A tryptophan on a helix, with a proline and a leucine nearby and charged side chains all around, marks this site on the target, a glutathione S-transferase family protein from Pseudomonadota. The binder is a 72-residue minibinder that meets it with two helices. Every structure here is computed, and every verdict on binding is inferred from those models rather than measured.

Target sequence: MIDVYTWPTPNGHKVHIMLHETELEHNIHPINIQAGDQFGPEFLKISPNNKMPAIVDQDGPDGKSISVFESAAILLYLAEKTHRFMPQDARARVDVWQWLMFQMGTVGPMLGQAHHFNAYAPERVEREKIQYGIDRYVNESNRVYGVIDRRLQEAEWIAAGEYTIADMAIMPWLRNPDKQGVDISRYPNVERWRDHIWQRPQVLAALETLADQSRQSAAHSDKAWEILDGKTQSSQGGASD

Starting binder: GLTRLEKDQRALATLRERLEKVRARLAESARRKANGEGDPEDTAFFDDYQRRLERLTTKAIKEIAEKIARMQ

The predicted pose of the binder on its target:
Amino acid sequence: MIDVYTWPTPNGHKVHIMLHETELEHNIHPINIQAGDQFGPEFLKISPNNKMPAIVDQDGPDGKSISVFESAAILLYLAEKTHRFMPQDARARVDVWQWLMFQMGTVGPMLGQAHHFNAYAPERVEREKIQYGIDRYVNESNRVYGVIDRRLQEAEWIAAGEYTIADMAIMPWLRNPDKQGVDISRYPNVERWRDHIWQRPQVLAALETLADQSRQSAAHSDKAWEILDGKTQSSQGGASD
Amino acid sequence: GLTRLEKDQRALATLRERLEKVRARLAESARRKANGEGDPEDTAFFDDYQRRLERLTTKAIKEIAEKIARMQ
């Protein structure tokens, strides 16, 4: 049994997709980031960076429980556990590793900032004060989509010639290009690849994880804005990891 | 365990249920819009996402239904 501490964000959906594609039995424990649940003392024991997703696998290595935080670490853990969605060939594994790290170090951080500056910040901050940030991160988002589009011009899948955890890590971040200041029609290989993955029955199911609860949360409340702006996160003492 | 056909039949039933939920979300959004409820920009983004989900789910239903038909 795998306990999943999560919310319906692009990082959460990486894990939801992998769990559905592997058909692993799991329980969903909501961590509502709009309400500040990620700062709870019990959650910090599992995720020292006070960020979801995190898992506890009750049937871990040697039959003992294990907790794993960081979405890419969870994907690697689940791929090792199931022997699925990760190639066995050493050269192919390196290809998966490099695209997975590209997601963790570039795609997520840069597209996350683009969403913040382009979609959230203008509602609370004068545009003149943030226009440089909007331009910077929107430009970087289009560069990142371009890198992915060029890769997909010559390959059906991101890495290793097959559907892997690299695809699962990247695809959820590319579902809302307008929020990132990206016109998807400029990146037809991304659109084709994204929708090809999205239409898989297991992916459609995974992306519905906590959808009703997320819609009920006020994305534009003053509390949600303070949490997303980072003021609460840095003040709660979980920022060191 | 389930046969390939039984797995596909369960998946089809699940997809149909989800399609109904998507359509219900769009109907509720239309009712709220007609009543002047909610922010128009947020409503437009919500509706666009739900329509994309409707399109993709409909395509998945068609493909799996055709696959099931070929097994029978």

Each design applies its edits to the best design so far, initially the starting binder. Edited residues always belong to the binder.

## Design 1

Q: What does p.Leu56Tyr, in helix 2, do to binding?

A: The design is predicted to bind far more weakly. Leu56 rests against target Asp195, Trp198 and Gln199, whereas the tyrosine version cannot be placed reliably on the target. A large, rigid ring may not fit so close to the target helix.

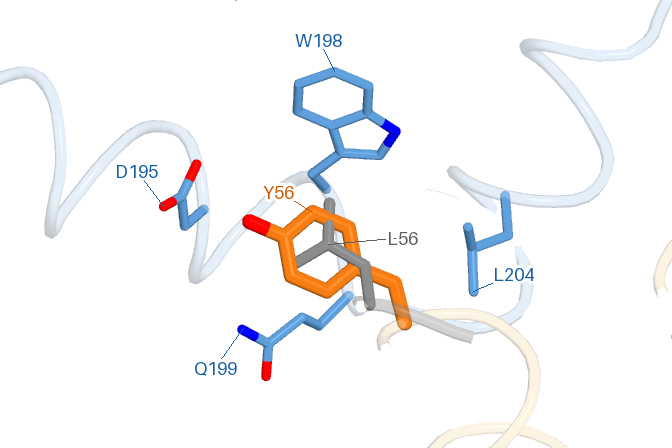
The p.Leu56Tyr edit, with the old side chain gray, the new one orange, and target Asp195, Trp198, Gln199 and Leu204 blue. Here and below, any dashes link polar atoms that lie close in one sampled model; the text counts only contacts that most of the models share.

## Design 2

Q: How does p.Arg25Tyr/p.Leu56Tyr, with a tyrosine in each helix, fare?

A: A much weaker binder is expected. Arg25 had formed salt bridges with target Glu208 and Asp212, which a neutral tyrosine cannot make. No dependable pose emerges, but p.Leu56Tyr does that alone, so the cost at position 25 is unknown.

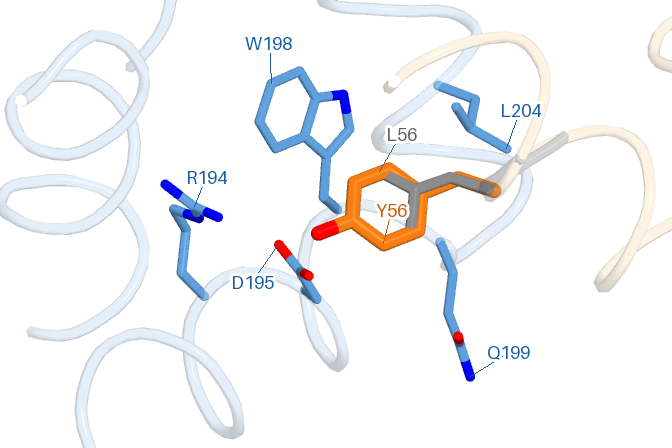
The p.Leu56Tyr edit laid onto the earlier pose, near target Asp195, Trp198 and Gln199.

## Design 3

Q: What follows from exchanging two arginines in p.Arg25His/p.Arg55Tyr?

A: Predicted binding is far weaker. Arg25 had paired with target Glu208 and Asp212, and Arg55 with target Asp195; now the binder's placement is uncertain. Removing positive charge opposite both acidic patches is a plausible cause, though the edits cannot be judged separately.

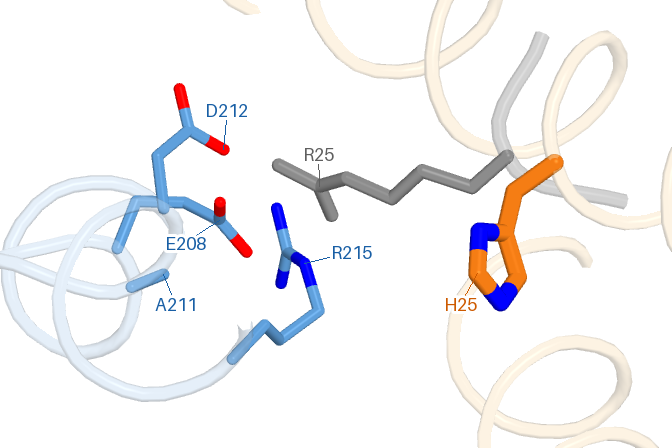
The p.Arg25His edit beside target Glu208, Asp212 and Arg215.

## Design 4

Q: How does p.Ala11Leu/p.Lys59Glu compare with the starting binder?

A: It is predicted to bind far more tightly, and both edits are carried forward. Ala11 in helix 1 had no lasting contact, while Leu11 lies against target Pro201 and Gln202. In helix 2, Lys59 had hydrogen-bonded to target Gln199, while Glu59 has no steady partner.

The binder shifts, bringing its Arg4 into a salt bridge with target Glu23, with binder Lys7 and the like-charged Asp8 close by. Binder Leu15 leaves target Pro201, and binder Arg18 leaves target Ala205. Covering the nonpolar proline ring with Leu11 may explain the gain, but neither edit is tested alone.

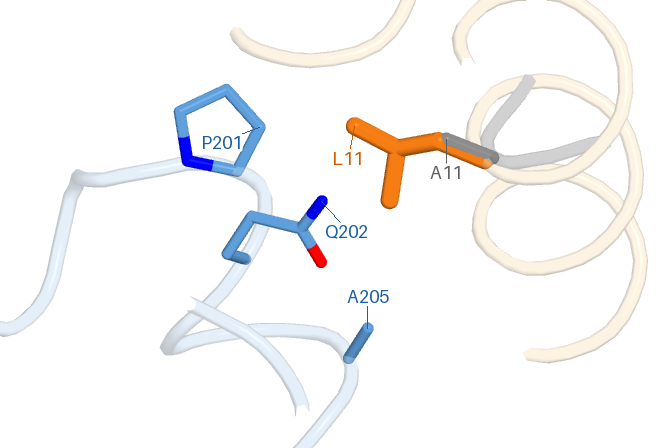
The p.Ala11Leu edit near target Pro201, Gln202 and Ala205, with the old binder laid onto the new pose.

## Design 5

Q: What is the effect of p.Leu11Asn/p.Arg52Asp?

A: This is expected to be a much weaker binder than the best design so far. Asn11 keeps target Pro201 but loses Gln202. Arg52 in helix 2 had lain against target Trp198 and paired with Asp195; Asp52 pairs with target Arg175 instead, in a different pose. The new salt bridge apparently cannot make up for what is lost.

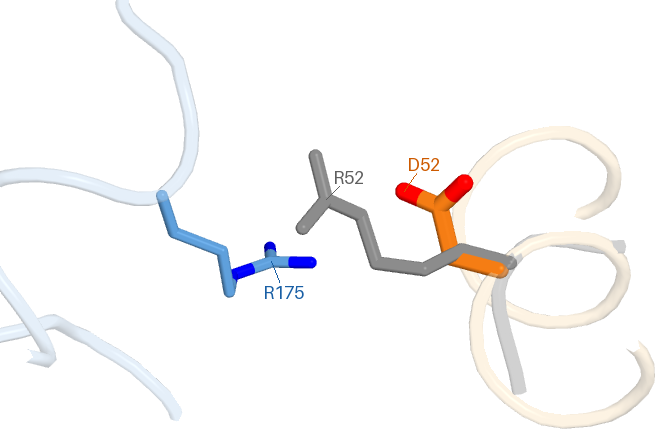
The p.Arg52Asp edit beside target Arg175, with the old binder laid onto the new pose.

## Design 6

Q: Where does p.Arg10Asn/p.Leu56Ala leave the design?

A: It is predicted to bind much more weakly. Asn10 in helix 1 loses the arginine's salt bridge to target Glu25. Ala56 still touches target Leu204 but no longer reaches Trp198, and binder Arg52 also lets go of target Asp195 and Trp198. Both the lost charge pairs and the reduced cover on the tryptophan could contribute.

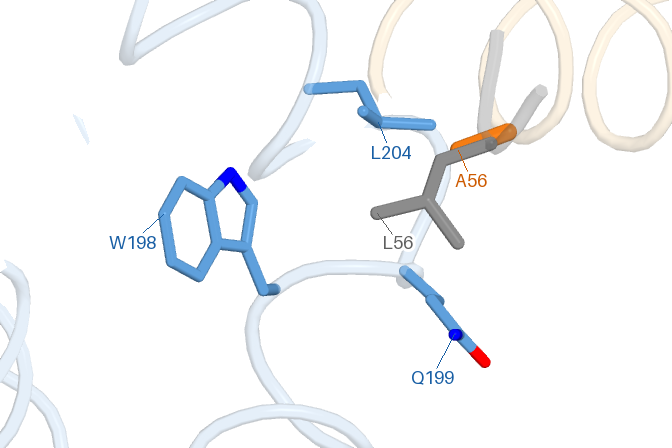
The p.Leu56Ala edit with target Trp198, Gln199 and Leu204.

## Design 7

Q: What happens with p.Leu11Asn/p.Arg52Lys?

A: The models point to far weaker binding. Asn11 again touches target Pro201 without Gln202. Lys52 stays on target Trp198, near the like-charged Arg194, but lacks the salt bridge to Asp195. The pose shifts, and binder Lys7 replaces Arg4 in pairing with target Glu23. Sharing p.Leu11Asn with design 5 makes the polar residue a suspect, without isolating it.

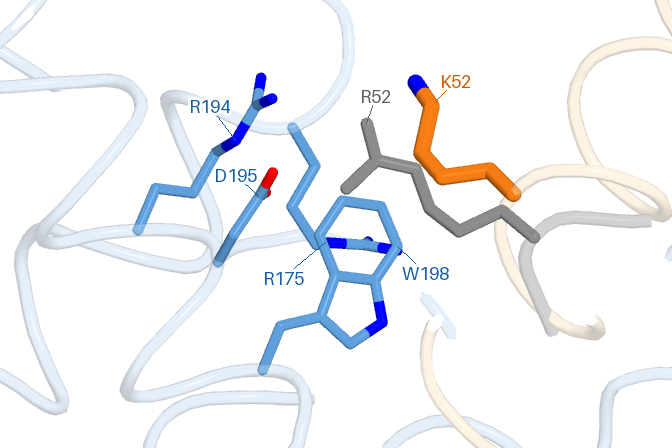
The p.Arg52Lys edit among target Arg175, Arg194, Asp195 and Trp198.

## Design 8

Q: How do the neighboring helix 2 edits p.Arg52Tyr/p.Leu53Ile turn out?

A: The result is expected to be a weaker binder. Tyr52 remains against target Trp198 but offers Asp195 a hydrogen bond in place of a salt bridge. Ile53 settles on that tryptophan, which Leu53 only grazed. The added packing may be worth less than the lost charge pair.

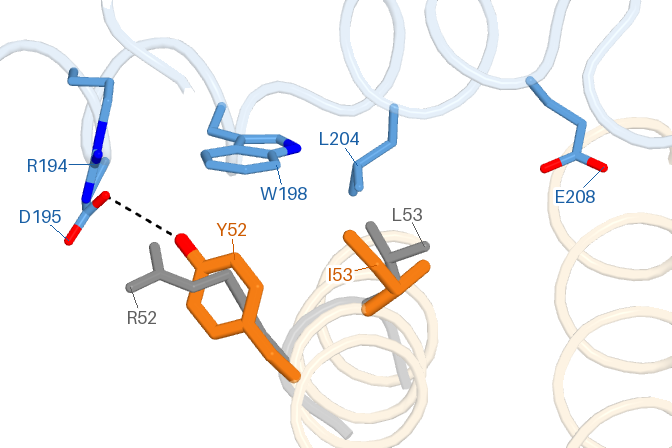
The p.Arg52Tyr/p.Leu53Ile edits with target Asp195, Trp198, Leu204 and Glu208.

## Design 9

Q: What does p.Leu56Asn do on its own?

A: The design is predicted to bind far more weakly. Leu56 had covered target Trp198 and Leu204, and with asparagine there is no trustworthy pose to inspect. With its neighbors unchanged, a smaller polar side chain probably leaves too little nonpolar surface against this patch.

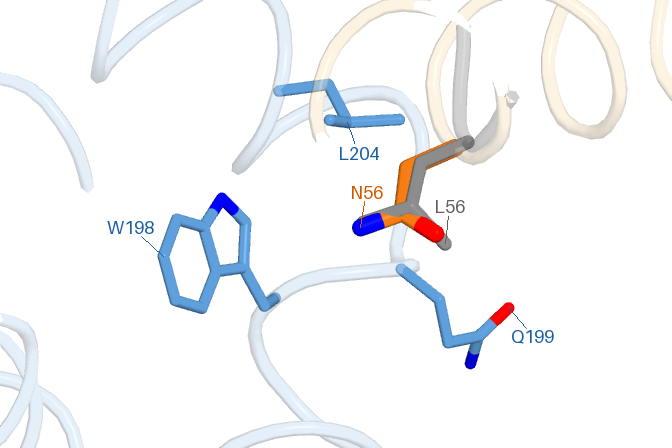
The p.Leu56Asn edit laid onto the earlier pose, beside target Trp198, Gln199 and Leu204.

## Design 10

Q: How does p.Arg4Lys, early in helix 1, affect binding?

A: Weaker binding is predicted. Arg4 forms a salt bridge with target Glu23, which Lys4 hardly reaches. Lysine keeps the charge but is shorter and lacks arginine's broad guanidinium group. That could account for the lost contact, although it does not show that the bridge is essential.

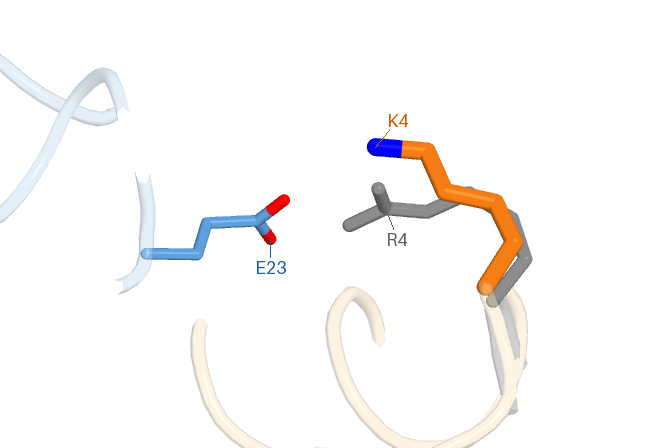
The p.Arg4Lys edit next to target Glu23.

## Design 11

Q: What comes of p.Arg4Pro/p.Arg16Leu, both in helix 1?

A: This design is expected to be a far weaker binder. Pro4 gives up the salt bridge to target Glu23, while position 16 has no steady target contact before or after. Changes in helix stability or overall charge might matter, but the contacts alone do not explain so large a drop.

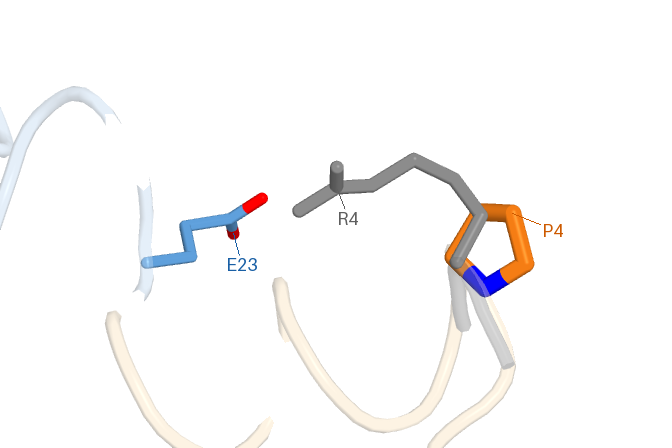
The p.Arg4Pro edit next to target Glu23.

## Design 12

Q: How does p.Arg25Asn/p.Phe46Asp compare with the best design so far?

A: It is predicted to bind about equally well, and the edits are not kept. Asn25 still touches target Arg215 but loses the salt bridges to Glu208 and Asp212. In helix 2, Asp46 forms a salt bridge with target Arg215, where Phe46 had only rested, and binder Arg18 now pairs with target Glu208. The new charge pairs may offset the old.

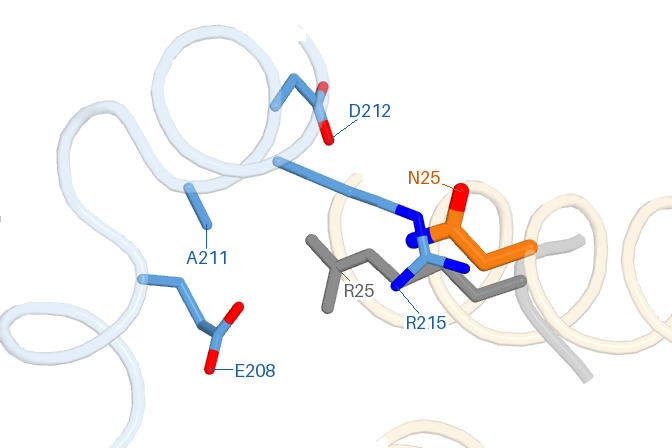
The p.Arg25Asn edit with target Glu208, Asp212 and Arg215.

## Design 13

Q: What is the outcome of p.Arg18Asp/p.Leu56Arg?

A: Binding is predicted to be much weaker. Arg18 had lain against target Glu208, and Leu56 against target Trp198 and Leu204; the variant has no reliable placement. An acid facing a glutamate, or a long charged side chain on a nonpolar patch, could each be responsible.

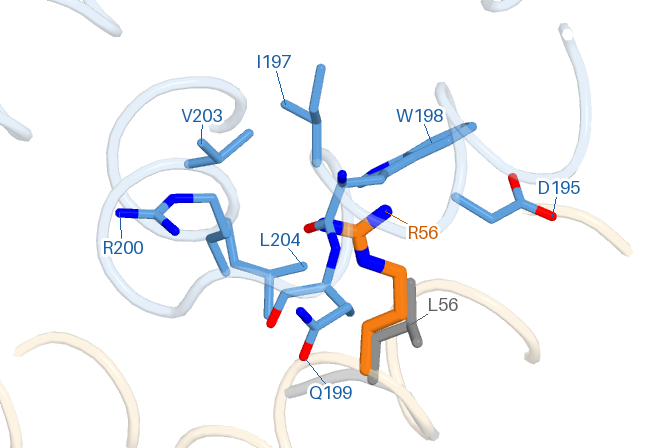
The p.Leu56Arg edit laid onto the earlier pose, near target Asp195, Trp198, Gln199 and Leu204.

## Design 14

Q: What does p.Arg18Val, in helix 1, do?

A: It gives what is expected to be a stronger binder, and it is carried forward. Val18 touches target Glu208 as the arginine did, and no salt bridge is sacrificed. Binder Leu15 moves from target Ala205 to Pro201. A compact, uncharged side chain may let helix 1 sit more snugly.

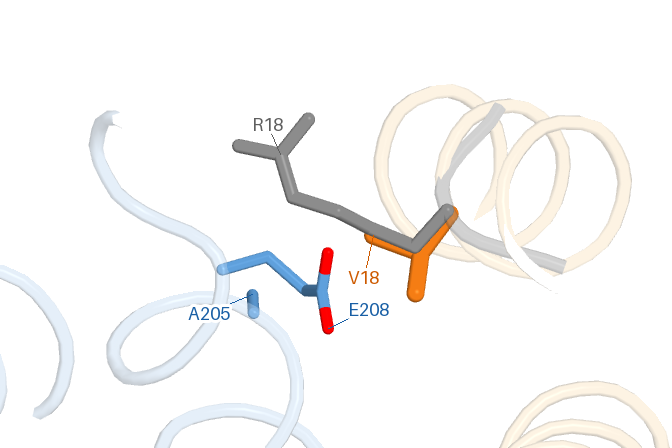
The p.Arg18Val edit beside target Ala205 and Glu208.

## Design 15

Q: How does p.Leu53Met/p.Leu56Asn, a turn apart in helix 2, fare?

A: It is predicted to bind more tightly and becomes the best design so far. Met53 lies across target Trp198, Leu204 and Glu208, which Leu53 merely brushed. Asn56 keeps target Leu204 and trades leucine's packing against Trp198 and Gln199 for a hydrogen bond to the Trp198 backbone. Elsewhere, binder Phe45 gains target Asn176, and binder Glu63 leaves target Pro201.

In design 9, p.Leu56Asn alone sharply weakened predicted binding. The flexible methionine may supply the missing nonpolar cover, letting asparagine serve as a hydrogen-bond partner. Binder Val18 is also new since then, so this remains an inference.

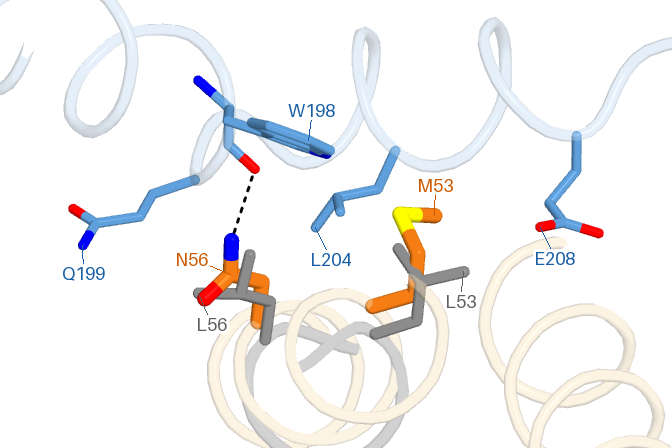
The p.Leu53Met/p.Leu56Asn edits with target Trp198, Gln199, Leu204 and Glu208.

## Design 16

Q: What results from p.Leu15Val/p.Ala60Tyr?

A: A far weaker binder is expected. Leu15 and Ala60 meet target Pro201 from different helices, and after the edits no convincing pose is found. Tyrosine may crowd the proline, while valine has less reach than leucine and suits helices less well.

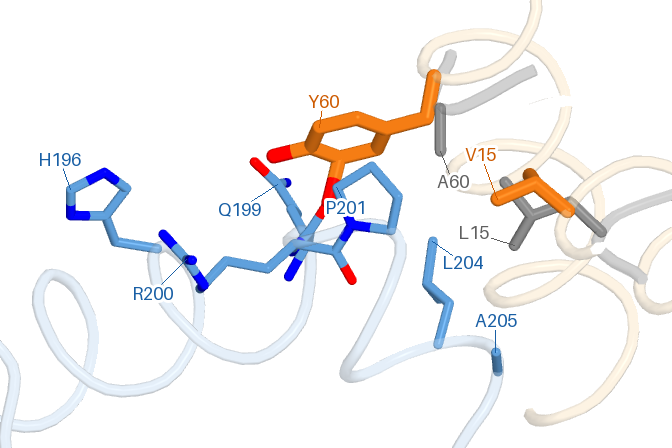
The p.Leu15Val/p.Ala60Tyr edits around target Gln199, Pro201, Leu204 and Ala205.

## Design 17

Q: What difference does p.Lys7Asp/p.Arg52Asn make?

A: The design is predicted to bind more weakly. Asp7 touches target Glu23 as Lys7 did, but now sets acid against acid, and binder Arg10 loses its salt bridge to target Glu25. Asn52 keeps neither the arginine's pairing with target Asp195 nor its contact with Trp198. Either edit could account for the decline.

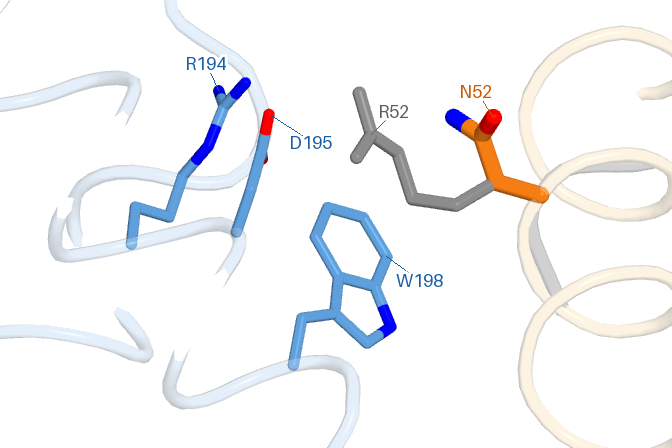
The p.Arg52Asn edit near target Arg194, Asp195 and Trp198.

## Design 18

Q: What does p.Arg4Pro do by itself?

A: Predicted binding is essentially unchanged, and the edit is not kept. Pro4 loses the salt bridge to target Glu23, but binder Lys7 takes it over and binder Asp8 no longer sits close to that acid, which may compensate. This casts suspicion on p.Arg16Leu in design 11, although that design had a different parent.

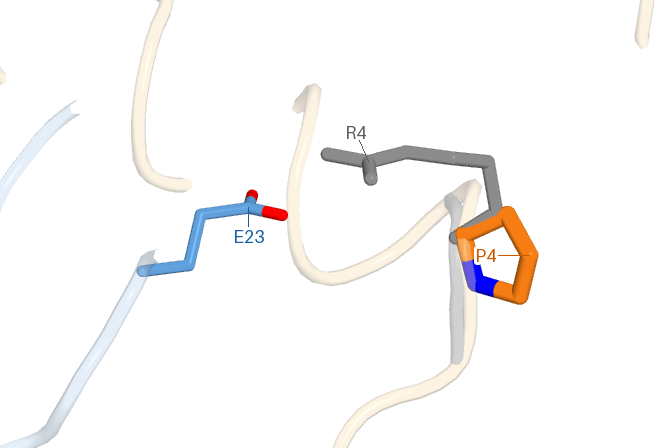
The p.Arg4Pro edit with target Glu23.

## What this target wants

The best overall is design 15, which carries p.Ala11Leu/p.Arg18Val/p.Leu53Met/p.Leu56Asn/p.Lys59Glu and is predicted to bind far more tightly than the starting binder.

Final sequence: GLTRLEKDQRLLATLREVLEKVRARLAESARRKANGEGDPEDTAFFDDYQRRMERNTTEAIKEIAEKIARMQ

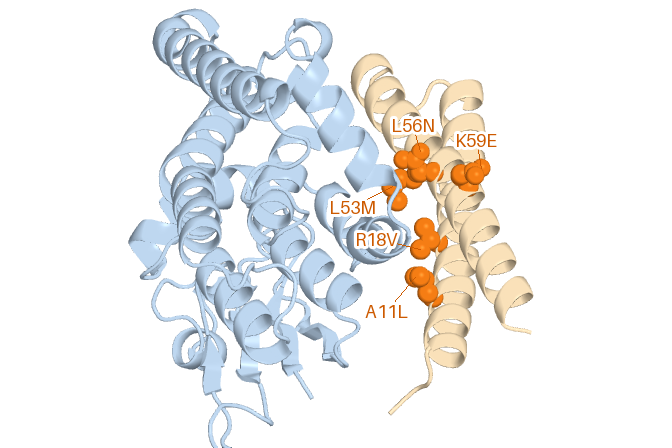
The whole final complex, with the target pale blue, the binder pale orange, and side chains that differ from the start as orange spheres.

The predictions favor nonpolar cover over target Trp198, Leu204 and Pro201. Binder Tyr49, Arg52 and Met53 gather around the tryptophan, while binder Leu11, Leu15, Ile64 and the small Ala60 meet the proline. Binder position 56 suits leucine, or a hydrogen-bonding asparagine when accompanied by Met53. At position 18, compact valine is preferred to arginine.

Around this core, the favored design matches charges: binder Arg52 with target Asp195, binder Arg10 with target Glu25, and binder Arg25 with target Glu208 and Asp212. Target Glu23 can pair with a basic side chain at either position 4 or 7. Some outer salt bridges appear exchangeable when another forms in their place.

The models argue most directly against tyrosine at binder position 56, asparagine there without supporting edits, and lysine at 4. On the less certain evidence of paired edits, they also disfavor alanine or arginine at 56, a polar residue at 11, a bulky ring at 60, replacing Arg52, and placing acids opposite the target's glutamates.